Substitutions in a minibinder against an anti-sigma regulatory factor

The target is an anti-sigma regulatory factor, a Ser/Thr protein kinase from Lachnospiraceae: MGDIKELTIEARLENIERAIDFINSELEKKGCMFDVMQRIDLALEEMLVNVSHYAYGESKGEAKVEISFPEEGLVQLDIWDKGIPYDPTKKEDPDVTIPLKQRKKGGLGIYMTKMVMDEMSYEYIDGRNHTILRKDLNKKVII

Our starting design is a three-helix minibinder of 64 residues: NELDRLLLKGLRYRSDGFLGIFNFDDEDREEIIDELSEIAEELSKDSKYSYYVDRIRKFIDELR

Here is the predicted structure of the unmutated complex.
Amino acid sequence: MGDIKELTIEARLENIERAIDFINSELEKKGCMFDVMQRIDLALEEMLVNVSHYAYGESKGEAKVEISFPEEGLVQLDIWDKGIPYDPTKKEDPDVTIPLKQRKKGGLGIYMTKMVMDEMSYEYIDGRNHTILRKDLNKKVII
Amino acid sequence: NELDRLLLKGLRYRSDGFLGIFNFDDEDREEIIDELSEIAEELSKDSKYSYYVDRIRKFIDELR
Repeated sequence: MGDIKELTIEARLENIERAIDFINSELEKKGCMFDVMQRIDLALEEMLVNVSHYAYGESKGEAKVEISFPEEGLVQLDIWDKGIPYDPTKKEDPDVTIPLKQRKKGGLGIYMTKMVMDEMSYEYIDGRNHTILRKDLNKKVII
Repeated sequence: NELDRLLLKGLRYRSDGFLGIFNFDDEDREEIIDELSEIAEELSKDSKYSYYVDRIRKFIDELR
């Protein structure tokens, strides 16, 4: 487990680029294909935007991003914050088979995350939200 | 902050466009492109959002 790398940012929209650059550097070291990297970036961006906008209300707080490779070709992101407890995995999936104009607006960012990542899980432990995302780096990008 | 709210709207439209691939018709694509283009232009007036403007504009190119 000596391969866990981490970055802590103040959870503000302007700081999210630092976290994206951080994970992209680590993904590039593993030879991650550009289209796969773009999908991981979208997922992390969505989670960090949620932390930045909702986790702390009007207060300020931090987000910590850990990246690790539990097995060859498998990336794991661990996202931690000390904000208000919020389990994104409980969000109802939208019906994406109906036309865009007929869908309820909002809430698609978490569904997008579920679609582009192979695994998404959540726990609230020791006063912290902990979201776990996993992706097989060798899996074909479908969307 | 007004620009933060505009950014969040733009990211929502991007997610809608991304997930609408299977049911996306030309009218919906054009509407997404128009909305994202307008949002990107407004955000581009403040360099704080330049990272997001670049990503929104690249997504617009993918839709075309």

Where do the two meet? Binder helix 1 lies across a largely helical site, against the target's nonpolar L13, L42, V49, L108 and M112. Helix 2 reaches target L100 and K101, and helix 3 sits by target L13, E17 and E45. All structures and changes in binding here are computed, and none has been checked by experiment. We compare each mutant with the parent, meaning the best design so far.

1. What does Y51E do to the strength of the complex? It is predicted to weaken it greatly. In the parent, Y51 on helix 3 rests against target E17, whereas the mutant cannot be placed on the target with any confidence. Swapping a broad ring for a negative charge beside a glutamate plausibly costs packing and adds repulsion. We keep the starting design.

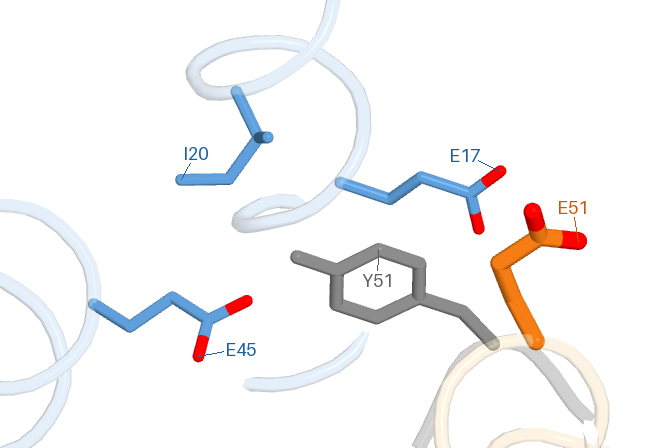
Y51E beside target E17, I20 and E45, with the old side chain in gray, the new one in orange and target residues in blue. The close-ups each come from a single predicted structure, whose polar contacts are dashed; the text goes by what most predictions agree on, which may be fewer bonds.

2. Is R14L/Y51F likely to make the binder stickier? No, it is predicted to be far less sticky, again with no reliable bound structure. Binder R14, on helix 1, touches target L42 and forms a salt bridge with target E45, which leucine cannot do. Y51F keeps the ring that meets target E17 but removes its hydroxyl. Either loss could matter, and this pair cannot separate them.

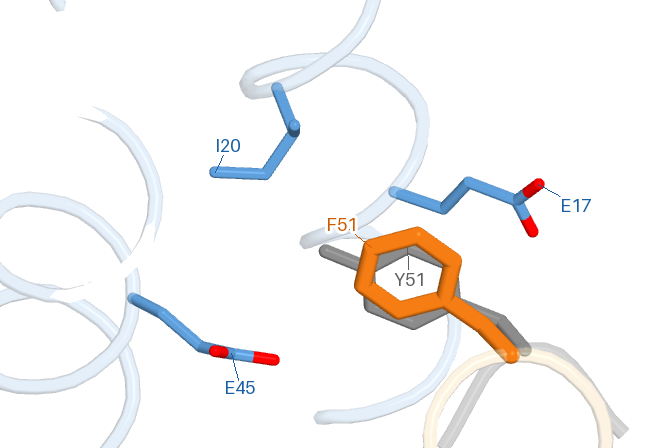
The Y51F substitution, with target E17, I20 and E45.

3. How does S15A stack up against the parent on binding? Ahead of it, by prediction. Serine and alanine at this helix 1 position both touch target L108. The likely benefit is that alanine favors a helix and spares a hydroxyl from sitting against a nonpolar surface. S15A is carried forward.

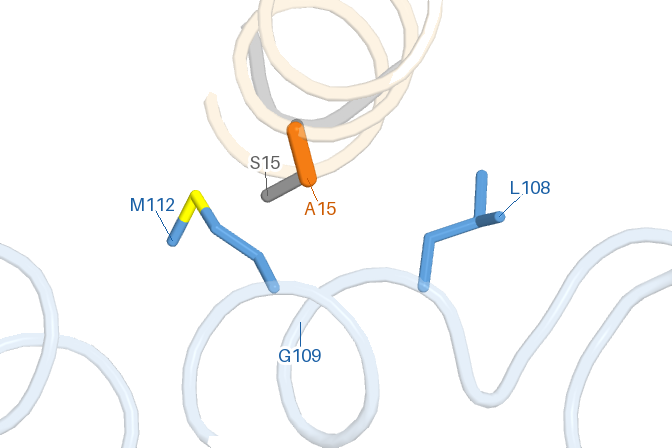
S15A alongside target L108, G109 and M112.

4. What does K9D do to the complex? It weakens the modelled binding. Neither lysine nor aspartate at this helix 1 position holds a lasting contact with the target, and binder E31 even gains a salt bridge to target K101. The contacts do not explain the decline, and the parent stands.

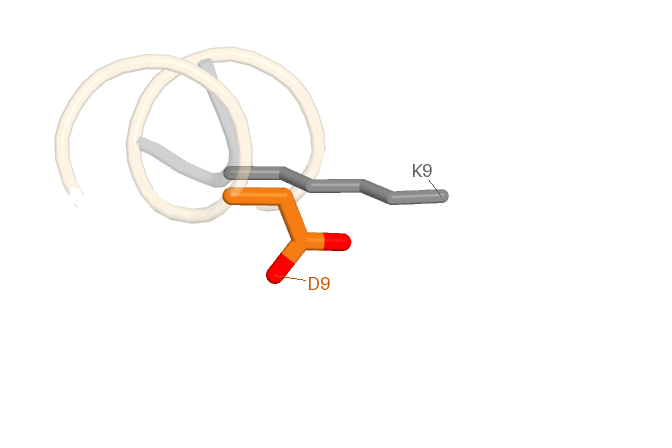
K9D, with no target residue near enough to be drawn.

5. Should we expect D16Y to make the binder stickier? Yes, the prediction is for tighter binding. Aspartate on helix 1 lies against target L100 and L108, while tyrosine meets target L100 and R103 and hydrogen bonds to the L100 backbone. Binder Y13 also reaches that leucine as D28 and I32 leave it. An uncharged ring probably suits this greasy patch better than a carboxylate, and D16Y joins the parent.

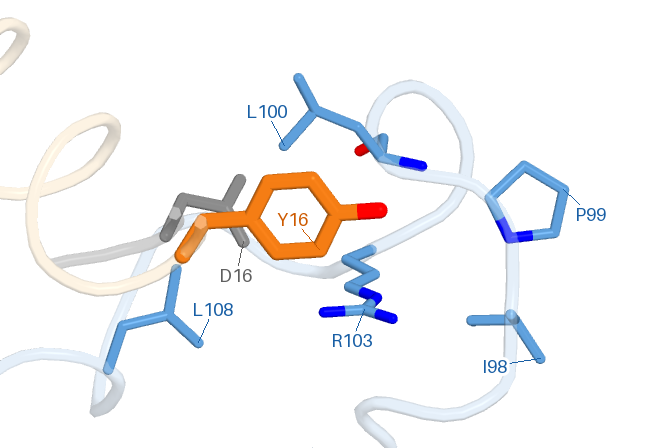
D16Y among target P99, L100, R103 and L108.

6. Where does R12F stand against the parent? Roughly level in computed binding. Arginine on helix 1 touches target K105. Phenylalanine keeps that contact and adds target L100 and L108, and binder Y16 reaches L108 too. The extra packing brings no clear benefit here, so the parent keeps R12.

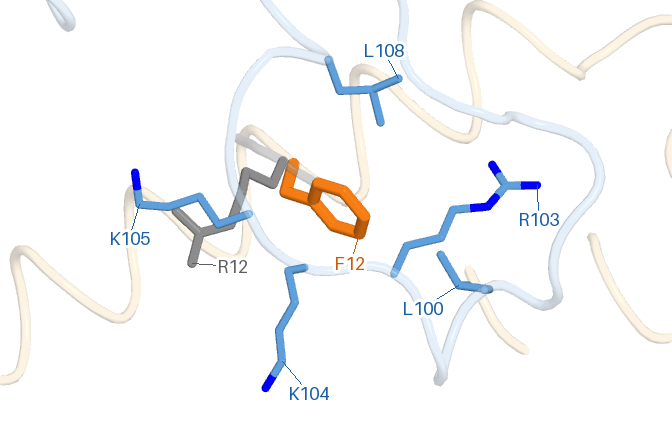
R12F with target L100, R103, K105 and L108.

7. What does Y52F do to the strength of the complex? It is predicted to strengthen it. Tyrosine on helix 3 contacts target L13 and E45 and hydrogen bonds to the L13 backbone. Phenylalanine gives up that bond and settles against target I16, E45 and V49. Perhaps the ring, freed of its hydroxyl, finds a better nonpolar seat. The parent is now S15A/D16Y/Y52F.

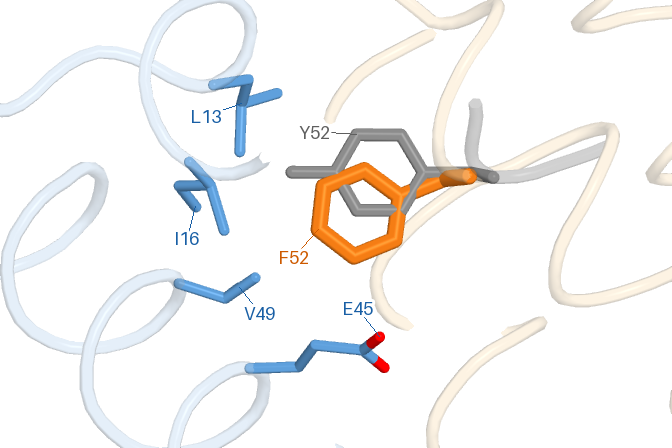
Y52F next to target L13, I16, E45 and V49.

8. Is F22W likely to tighten the binder's hold? No, the modelled hold is much looser. F22, in the loop after helix 1, has no persistent target contact in this parent. Tryptophan reaches target L100, but binder Y16 loses its hydrogen bond there, and binder L11 and R14 part from target V49 and L42 respectively. The larger ring seems to gain its contact at the expense of helix 1.

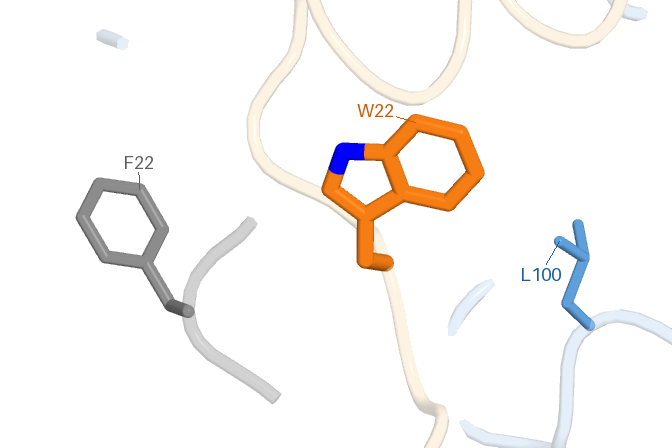
F22W near target L100, with the old binder laid onto the new pose.

9. How does D28Y compare with the parent? It falls behind in predicted binding. This helix 2 position only grazes the target, at L100 as aspartate and at P99 as tyrosine. Meanwhile binder Y16 loses its hydrogen bond, and binder R55 its packing against target E45. The ring apparently offers too little to offset those losses.

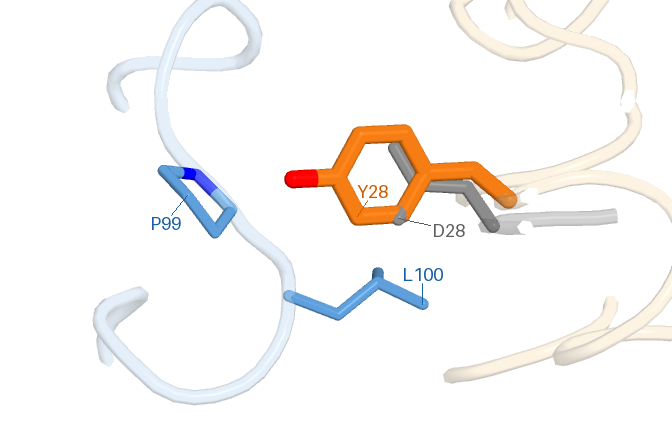
D28Y with target P99 and L100.

10. What does R12L/L19R do to the complex? The computed complex weakens, and the binder shifts. On helix 1, position 12 trades target K105 for L108 and M112. Position 19, which meets target Y111, M112 and M115 as leucine, keeps only M115 as arginine. A charge in that nonpolar patch is a reasonable suspect, though neither substitution is tested alone.

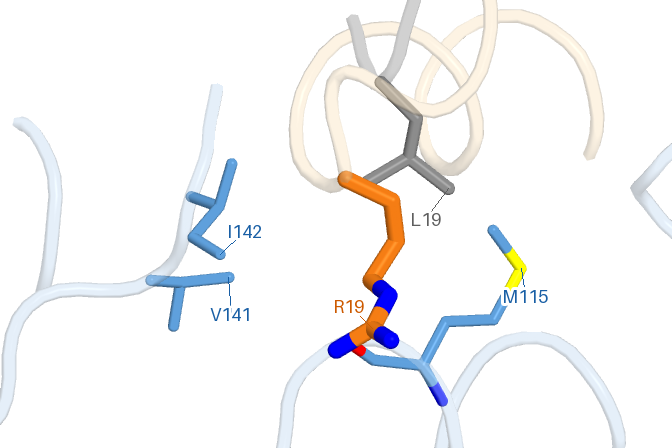
L19R near target M115, V141 and I142, with the old binder overlaid on the new pose.

11. Is L7A likely to make the binder stickier? No, predicted binding drops sharply. Leucine on helix 1 leans on target L13, while alanine finds no stable partner. The binder moves, with its L11 leaving target V49 and its R14 leaving target L42. This suggests that L7 helps keep the whole helix in register.

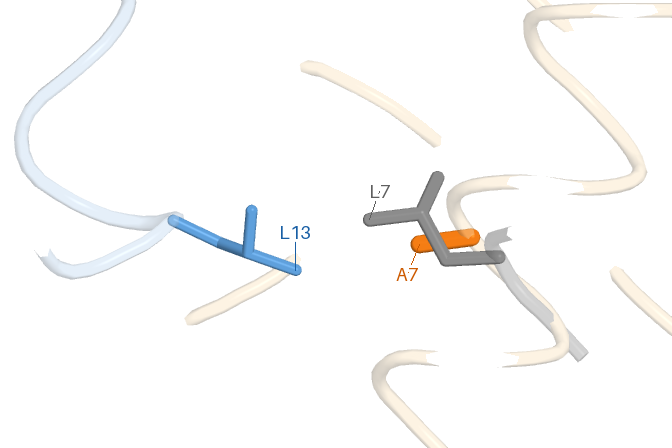
L7A opposite target L13.

12. How does A15Y stack up against the parent? Far behind it in modelled binding. Alanine on helix 1 fits against target L108 and M112. Tyrosine adds target L42, E46 and G109, with a hydrogen bond to E46, yet binder L8 loses target H53, R14 loses target L42, and Y16 loses its hydrogen bond. A bulky ring here probably wedges its neighbors away from their partners.

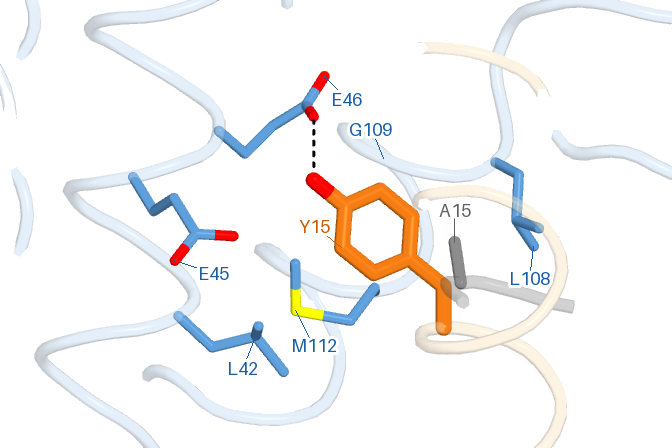
A15Y amid target L42, E46, L108, G109 and M112.

13. What does L11M/L19M do to the strength of the complex? It is expected to weaken it. Both helix 1 methionines keep the leucines' partners: target V49 for position 11, and target Y111, M112 and M115 for position 19. However, binder R14 and R55 lose some packing, and Y16 its hydrogen bond. Flexible methionine may seat the helix less firmly, but we cannot say which position is responsible.

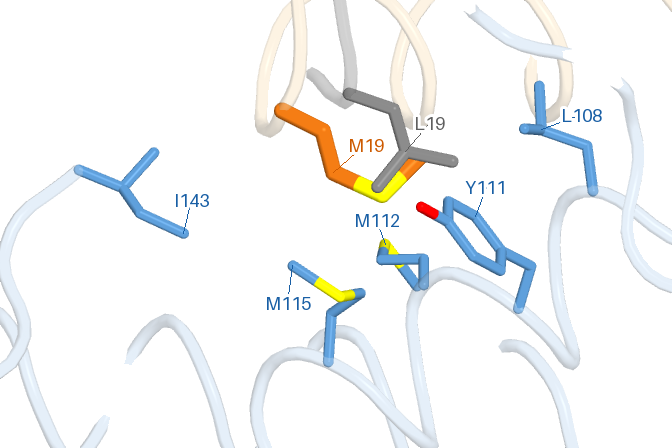
The L19M substitution, with target Y111, M112 and M115.

14. Should L7M make the binder stickier? No, it is predicted to be much less sticky. Methionine still touches target L13, as leucine does, but further along helix 1, R12 loses target K105, R14 loses target L42, and Y16 loses its hydrogen bond. Together with L7A, this suggests that leucine's branched shape matters as well as its greasiness.

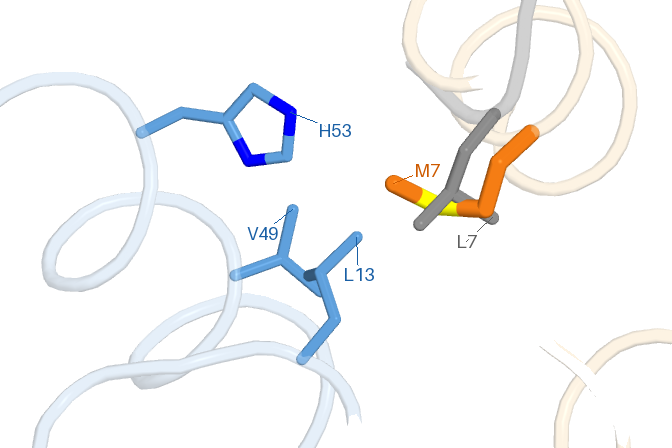
L7M with target L13, V49 and H53.

15. Where does K9D/R12F stand against the parent? Ahead of it in predicted binding. On helix 1, D9 forms a salt bridge with target K105, whereas K9 has no regular partner. F12 keeps arginine's contact with K105 and spreads over target L100, R103 and L108. In earlier parents K9D alone hurts and R12F alone changes little, so the ring may position the lysine for the aspartate, although the intervening substitutions could also contribute. Both are carried forward.

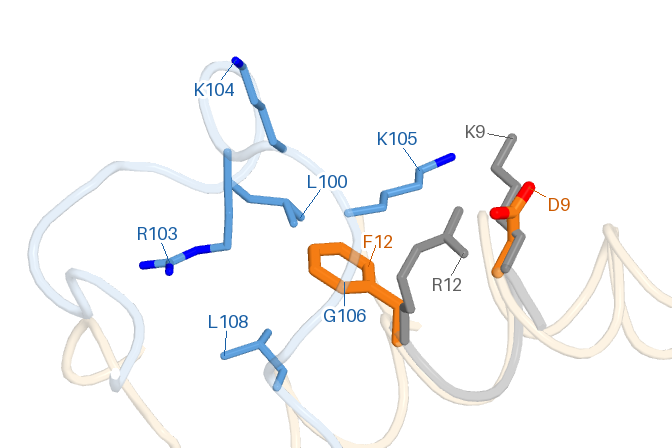
K9D/R12F beside target L100, R103, K105 and L108.

16. What does A15Y/D28Y do to the complex? It greatly weakens computed binding. Y15 on helix 1 again reaches beyond alanine's partners to target L42, E46 and G109, and Y28 on helix 2 touches target L100 where aspartate makes no lasting contact. But binder F12, Y16 and F18 lose packing against target R103, L108 and M112 respectively. Each substitution has already fared poorly alone, and crowding at position 15 remains a plausible cause.

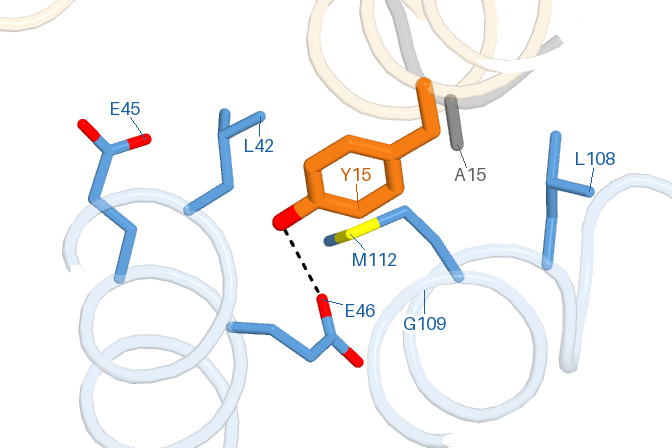
The A15Y substitution, with target L42, E46, L108 and M112.

17. Is L19F/D28Y likely to make the binder stickier? No, the prediction is less sticky. Of leucine's target partners Y111, M112 and M115, phenylalanine on helix 1 retains only M115, and position 28 on helix 2 stays unengaged. The binder shifts, breaking the salt bridge from its D9 to target K105. The ring may fit poorly at position 19, but D28Y is unfavorable by itself, so the blame is uncertain.

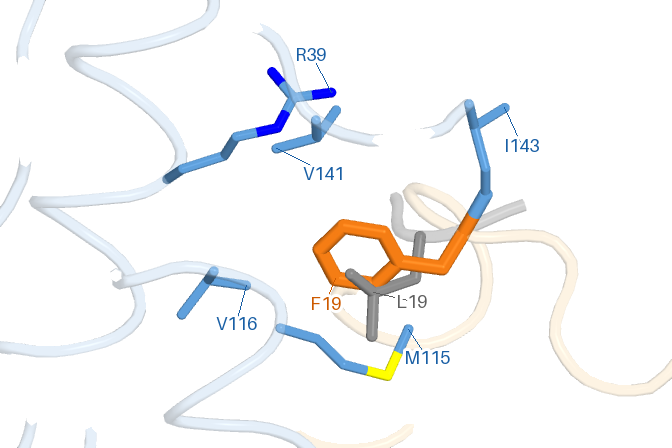
L19F near target M115, V116 and I143, with the old binder superimposed on the new pose.

The best design overall is mutant 15, which carries K9D/R12F/S15A/D16Y/Y52F. Its interface is modelled with confidence, and it is predicted to bind far better than the start: NELDRLLLDGLFYRAYGFLGIFNFDDEDREEIIDELSEIAEELSKDSKYSYFVDRIRKFIDELR

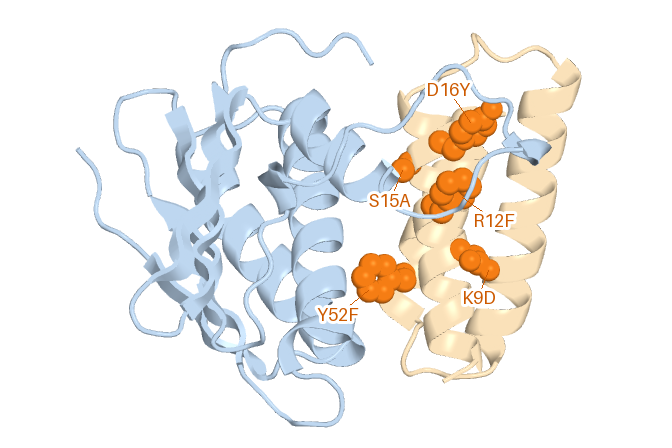
The whole final complex, with the target in pale blue, the binder in pale orange and the side chains that differ from the start as orange spheres.

So what does this target want from a binder? The predictions favor a closely fitted nonpolar face on helix 1: L7 against target L13, L8 against H53, L11 against V49, a small A15 against L108 and M112, and L19 against Y111, M112 and M115. Binder F18 also packs broadly, though it is never varied. Around target L100 and R103 they favor aromatic rings, with binder Y16 hydrogen bonding to the backbone and F12 accompanied by D9, which pairs with target K105. Around target E45 they favor keeping binder R14 and R55 for salt bridges and Y51 for a hydrogen bond, with a plain phenyl ring at 52 reaching target I16 and V49.

The predictions disfavor an acid at binder position 51, tyrosine at 15 or 28, tryptophan at 22, and alanine or methionine at 7. Replacing L11, R14 or L19 also looks costly, though that evidence comes only from paired substitutions. Above all, they favor preserving the fit of helix 1, since several mutants gain local contacts, lose established ones such as the Y16 hydrogen bond, and come out weaker in the model.